Mutating a minibinder against ribosomal silencing factor RsfS

The target was ribosomal silencing factor RsfS from Clostridia.

Target sequence: MDQKAIALAAAKALDAKRGKDIVVLKVDEMTVITDYMVIATGRSVPQVKALAENVEEELAKLDLFARRREGVNEGHWCILDYGDVMVHIFHEQDREYYQLERLWSNGTNEVEFESDGNETSAEE

Starting minibinder sequence: KKSFEEIADKIVEELKNGKISISDAINQLKVLVPLQRRIIGPDDPEYKSQKKTEKSIEKKIKKLKKLQ

Modelled complex:
């Protein structure tokens, strides 16, 4: 499974549990750390934990397992490290404090994904 | 691909080229330290170089704060 597909699967899992401000960044030309970063926001500590657990559950269905978990029980800055894909889940306050995407966003490296919360089919 | 040290050097270069403000450069450098600490753990082969890189980044922050 290619790294972009893994990143989009993680973003879909975050969206399925109503993760906020989900961003997927292709960073392979910018850092040796990983190839894709998936960044999302949880509105509460329990939601941050639920988001992380759902990513793990959905990626486990694809036989993908994080080689490192950081911060899941604390619920402020969670990192799920899949090697070529790194998932960051922040509590709202921590998302605003760190603004991690500012390090990696250059205006051309955001990967589009379709959130099921978009109003493309709003009733009229 | 860039190491954490190279990322920090690029931030300073972008400041010198007028692409970001000094406040933005300081804030970006400040994020690198906790990011590195979270993703490079004690069992990582790169753990030994982490402290050197952190010290270099904090030195850059100190320099830039003097210019504000």

Every structure and binding outcome here came from computation, and none was measured in an experiment.

1. The binder mutation p.Lys1Arg ranked about level with the starting design. At the tip of the binder's N-terminal loop, Lys1 had rested against target Val32. Arginine, whose guanidinium group can donate several hydrogen bonds, bonded to the backbone of target Asp28, Thr31 and Val32 and also touched Glu29. The extra contacts brought no clear advantage, so the starting sequence remained the working design.

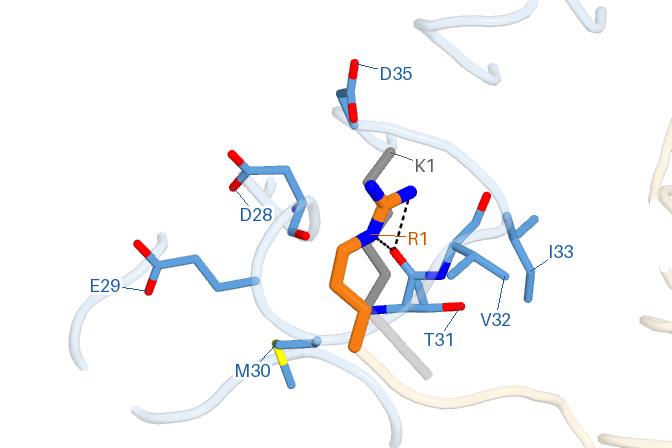
Binder p.Lys1Arg, with the old side chain gray, the new one orange, and target residues including Asp28, Thr31 and Val32 blue. Dashes in these pictures mark polar contacts in a single prediction; the text goes by what most predictions agree on, which may be fewer bonds.

2. With p.Phe4Tyr + p.Leu32Ser, the design ranked lower. Binder Phe4 in helix 1 had lain against target Ile33, and binder Leu32 in helix 2 against target Leu103. The mutant could not be placed reliably, so its contacts were unknown. Both mutations put hydroxyl groups at hydrophobic contacts, a plausible cost, but their effects could not be separated. Neither was kept.

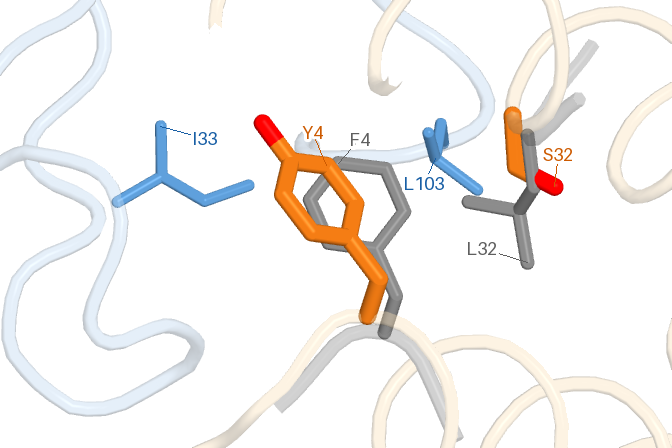
Binder p.Phe4Tyr + p.Leu32Ser, shown with target Ile33 and Leu103.

3. The predicted effect of p.Lys2Leu was neutral. In the N-terminal loop, Lys2 had only grazed target Met30, Thr31 and Val32. Leucine settled against Met30, a suitable nonpolar partner, while its main chain hydrogen-bonded to Thr31 and to the backbone of Val32. This closer fit did not show up in the ranking, and the working design stayed as it was.

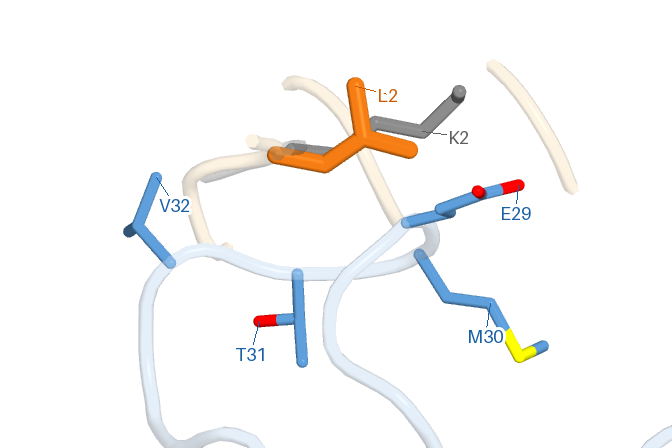
Binder p.Lys2Leu beside target Glu29, Met30, Thr31 and Val32.

4. The mutation p.Ile39Trp was predicted to impair binding. At the end of helix 2, Ile39 had nestled among target Ile33, Ile79 and Met86, whereas the tryptophan variant gave no trustworthy arrangement of the complex. The rigid indole was probably too bulky for a hydrophobic site that accommodated isoleucine. Ile39 was retained.

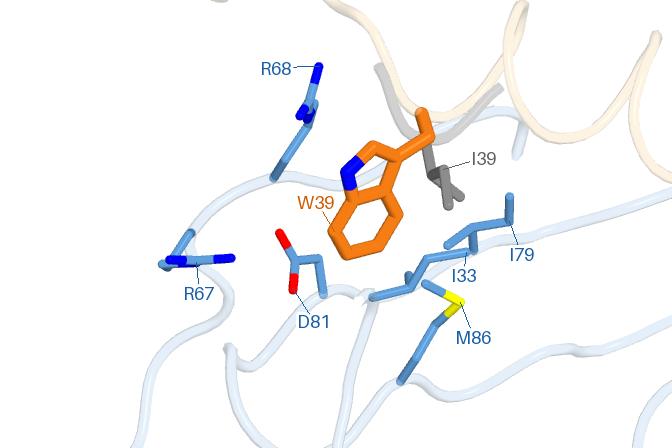
Binder p.Ile39Trp with target residues including Ile33, Arg68, Ile79 and Met86.

5. Combining p.Lys2Phe + p.Phe4Leu left the ranking essentially unchanged. Unlike the loosely engaged lysine, Phe2 leaned on target Met30, and its main chain bonded to Thr31 and the backbones of Met30 and Val32. Binder Leu4 preserved phenylalanine's contact with target Ile33 and also reached Trp104. This region seemed to tolerate other hydrophobic side chains, but the pair was not carried forward.

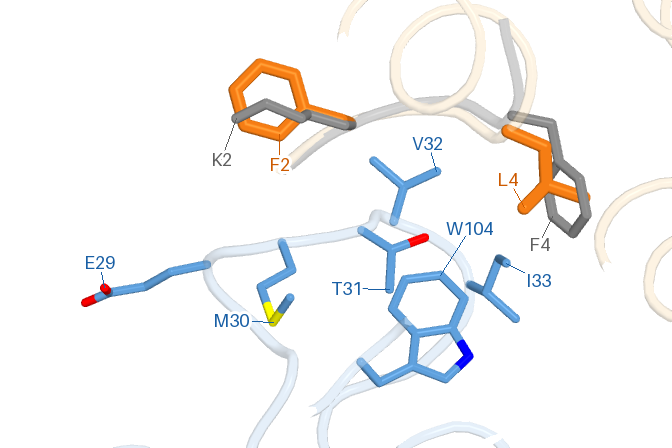
Binder p.Lys2Phe + p.Phe4Leu with target residues including Met30, Val32, Ile33 and Trp104.

6. The p.Lys1Met variant ranked neither better nor worse. Lysine's contact with target Val32 gave way to a glancing touch on Met30, while in helix 2 binder Leu35 gained a contact with target Trp104. The loss and gain may have offset each other. The starting sequence continued as the working design.

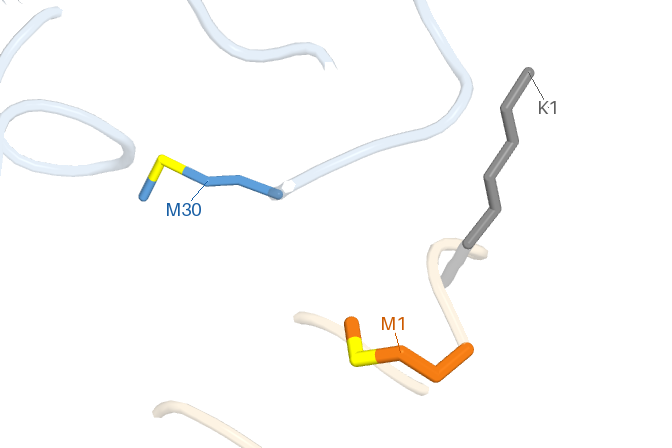
Binder p.Lys1Met near target Met30, with the old binder laid onto the new pose.

7. The modelled interface improved with p.Lys2Leu + p.Lys30Arg + p.Arg38Lys, which became the working design. Leu2 replaced lysine's faint contacts with packing against target Met30 and main-chain hydrogen bonds to Met30, Thr31 and Val32. In helix 2, neither residue at position 30 engaged the target steadily. Lys38 did what arginine had done, bonding to the backbone of target Trp77 and lying against Trp77 and Ile79. Binder Ile11 also reached target Leu103. Since p.Lys2Leu alone had been neutral, the gain presumably needed at least one of the other mutations, though the contacts did not reveal which.

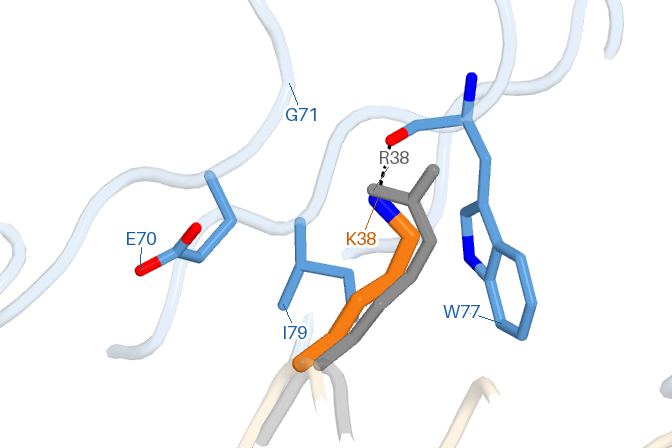
Binder p.Arg38Lys among target Glu70, Gly71, Trp77 and Ile79.

8. The set p.Ser3Tyr + p.Val31Thr + p.Lys38Arg ranked worse and was dropped. Beforehand, binder Ser3 had skimmed target Val32, binder Val31 had met target Trp77 and Tyr98, and binder Lys38 had engaged target Trp77 and Ile79. No dependable pose emerged afterwards. Tyrosine may have crowded the loop, threonine's hydroxyl may have suited the aromatic patch poorly, or restoring arginine may have undone part of the previous gain.

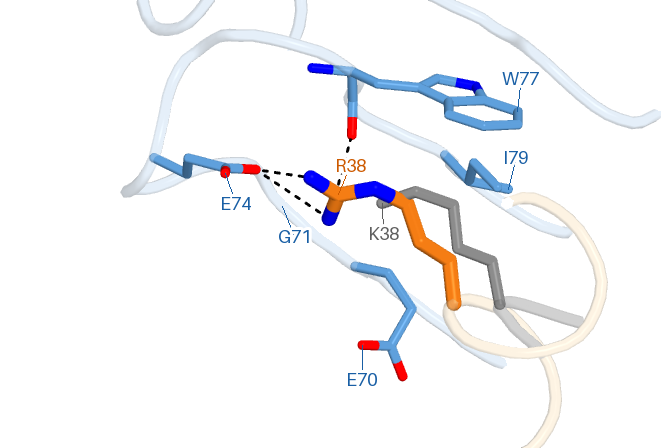
Binder p.Lys38Arg with target Glu70, Gly71, Glu74, Trp77 and Ile79.

9. Tried on the current working design, p.Lys1Arg ranked higher and was kept. By now Lys1 touched target Asp28, Thr31 and Val32 and formed a salt bridge with Asp35. Arginine preserved all of this and added hydrogen bonds to the backbone of Asp28, Thr31 and Thr34, although binder Ile11 lost touch with target Leu103. The same mutation had been neutral in trial 1, which suggested that the intervening mutations had positioned the loop where arginine could combine backbone bonding with charge pairing.

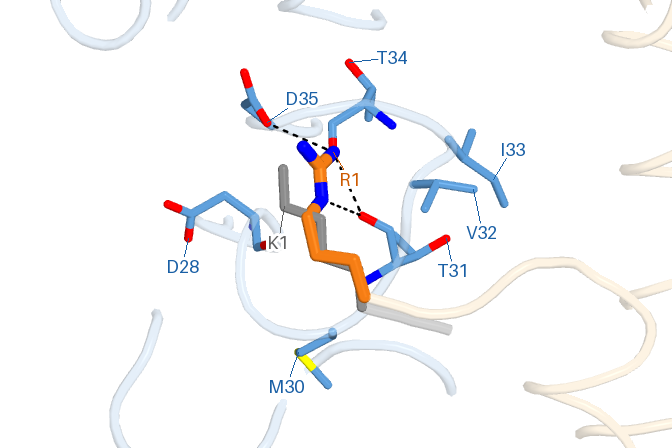
Binder p.Lys1Arg with target residues including Asp28, Thr31, Thr34 and Asp35.

10. The predicted effect of p.Pro34Ala was positive, and it joined the working design. Both proline and alanine sat against target Trp77, so the contact changes lay elsewhere. Binder Arg1, Ile11 and Val31 gained contacts with target Glu29, Leu103 and Leu100, respectively, while binder Ile39 parted from target Ile33. Proline lacks the amide hydrogen needed for regular helical bonding, so alanine may have let helix 2 settle into a better shape.

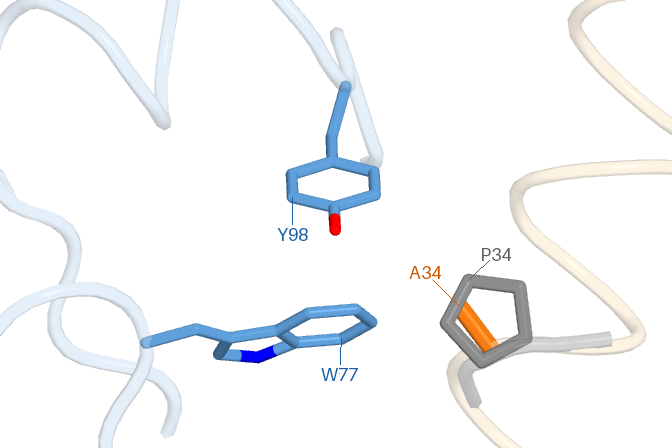
Binder p.Pro34Ala next to target Trp77 and Tyr98.

11. Introducing p.Asp24Glu made no appreciable difference to the ranking. Aspartate in helix 2 had formed a salt bridge with target Arg102, and the longer glutamate did the same. Either acid apparently had enough reach, and Asp24 stayed.

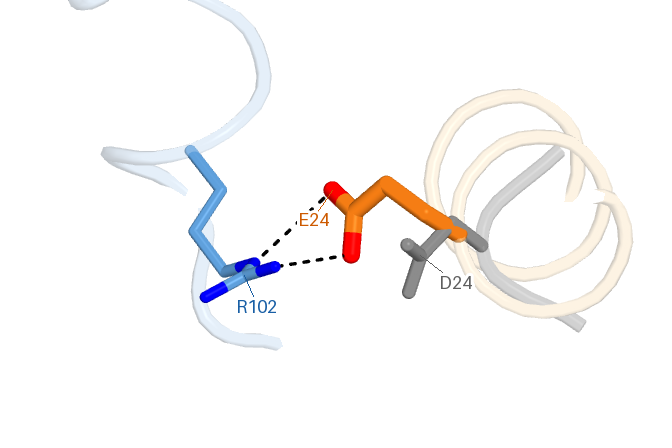
Binder p.Asp24Glu with target Arg102.

12. With p.Arg1Val, the modelled interface deteriorated. Valine still touched target Glu29, Thr31 and Val32, but it lost arginine's salt bridge to Asp35, its hydrogen bonds to the Asp28 and Thr31 backbone, and its packing against Asp28. Nonpolar contact alone seemed a poor substitute at this acidic target loop, and the working design kept Arg1.

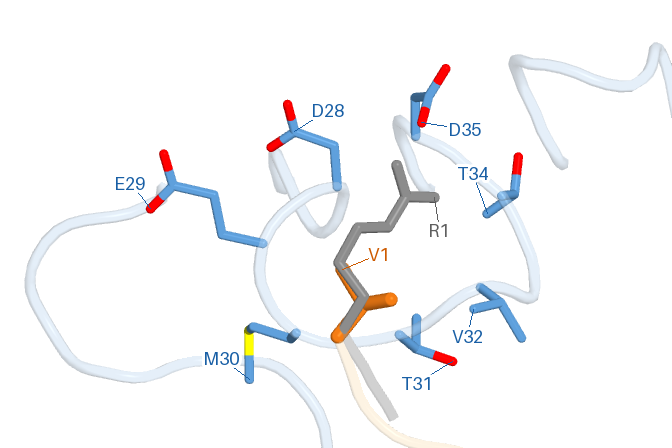
Binder p.Arg1Val with target residues including Asp28, Glu29, Thr31, Val32 and Asp35.

13. The p.Gln28Arg variant ranked on a par with the working design. From helix 2, Gln28 had made only marginal contact with target Arg102 and Leu103. Arginine bonded to the Arg102 backbone and lay along Leu103, while binder Arg1 and Arg30 gained hydrogen bonds to the backbones of target Thr34 and Tyr97, respectively. However, the new positive charge sat close to that of Arg102, and repulsion may have cancelled the gains. The mutation was not adopted.

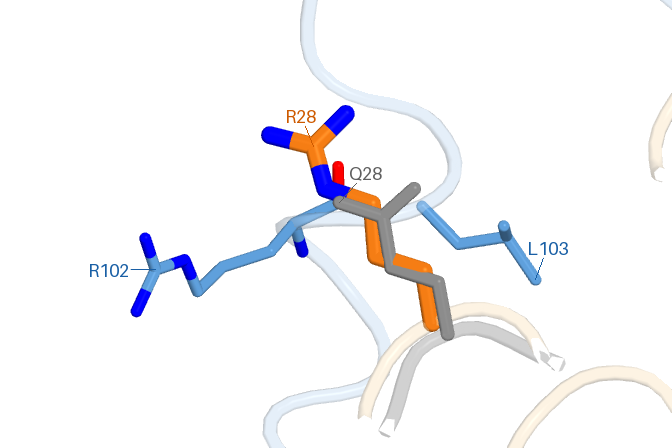
Binder p.Gln28Arg beside target Arg102 and Leu103.

14. Together, p.Ile7Trp + p.Val31Leu were predicted to impair binding. In helix 1, Trp7 kept isoleucine's contact with target Trp104, and it also touched Met30 and bonded to its backbone. Leu31 added target Leu103 to valine's contacts with Tyr98 and Leu100, and binder Leu32 reached target Trp104. These gains did not explain the result, though the added bulk may have strained the fit. Both mutations were discarded.

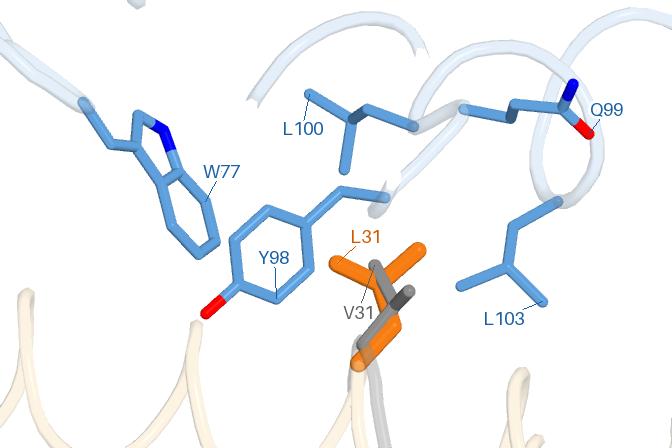
Binder p.Val31Leu with target Trp77, Tyr98, Gln99, Leu100 and Leu103.

15. The pair p.Val31Ala + p.Ile40Ser ranked better and became the working design. Ala31 kept valine's contact with target Tyr98 but gave up Leu100, and binder Ala34 now reached Tyr98 too. Position 40, in the loop after helix 2, had no lasting target contact before or after. A smaller residue at 31 may have seated the helix more comfortably, or serine may have suited the loop, but neither mutation was tested alone.

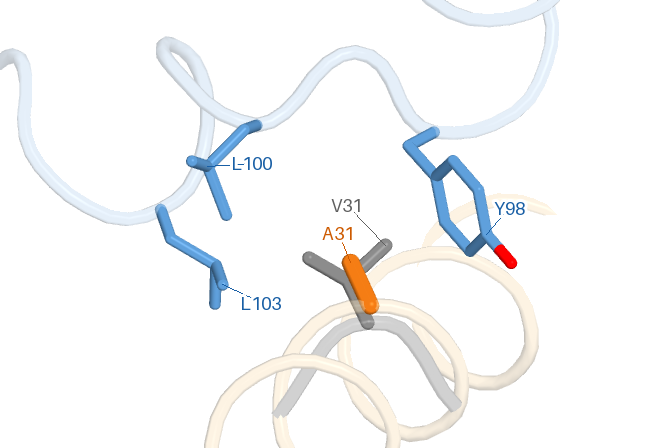
Binder p.Val31Ala near target Tyr98, Leu100 and Leu103.

16. For p.Leu15Gly, the predicted effect was negative. Neither residue at this helix 1 position engaged the target consistently, yet binder Arg30 lost a hydrogen bond and packing with target Tyr97, and binder Ala31 lost contact with target Tyr98. Glycine removes the side chain and favors helices poorly, so it probably weakened the fold supporting helix 2. Leu15 was retained.

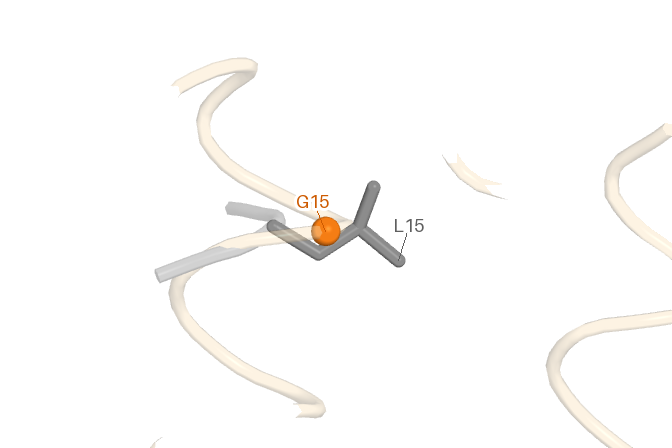
Binder p.Leu15Gly, with no target residue close enough to be drawn.

The best design overall came from trial 15. It carried p.Lys1Arg + p.Lys2Leu + p.Lys30Arg + p.Val31Ala + p.Pro34Ala + p.Arg38Lys + p.Ile40Ser, ranked far higher than the start, and had a confidently predicted interface.

Final minibinder sequence: RLSFEEIADKIVEELKNGKISISDAINQLRALVALQRKISGPDDPEYKSQKKTEKSIEKKIKKLKKLQ

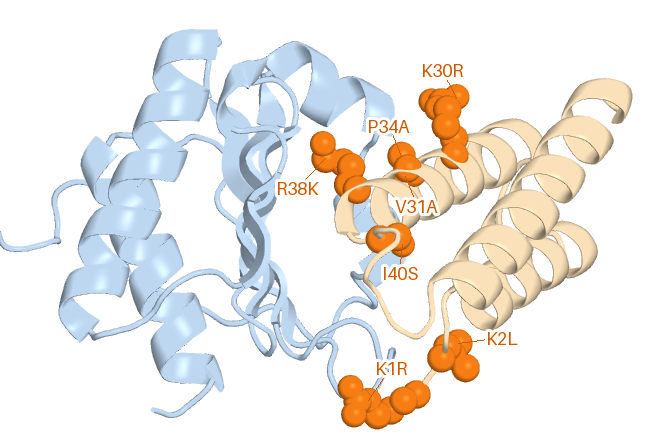
The whole final complex, with the target pale blue, the binder pale orange, and side chains that differ from the start as orange spheres.

Against RsfS, the predictions favored an N-terminal segment that hydrogen-bonded along the target loop from Asp28 to Asp35. Arginine at binder position 1 paired with target Asp35 and the nearby backbone, although its advantage depended on the surrounding sequence. A hydrophobic residue at position 2 accompanied main-chain bonding to the same loop. In helix 1, nonpolar side chains at positions 4 and 7 covered target Ile33 and Trp104.

Along helix 2, the favored design had small alanines at 31 and 34 against the aromatic patch of target Tyr98 and Trp77. Binder Gln28 and Leu32 met target Leu103, binder Leu35 and Lys38 met target Trp77, and binder Ile39 fitted against target Arg68, Ile79 and Met86. Polar contacts completed the interface: binder Asp24 and loop residue Asp44 formed salt bridges with target Arg102 and Arg68, while binder Asn27 and Arg30 hydrogen-bonded to target Tyr98 and Tyr97, respectively.

The predictions argued against valine at binder position 1, glycine at 15, proline at 34 and tryptophan at 39. Added polarity at 4, 31 and 32 and added bulk at 3, 7 and 31 also looked unfavorable, but were only tested in combinations. Extra contacts often brought no benefit, and the predictions seemed to favor a well-supported helix whose side chains fitted the target without crowding it.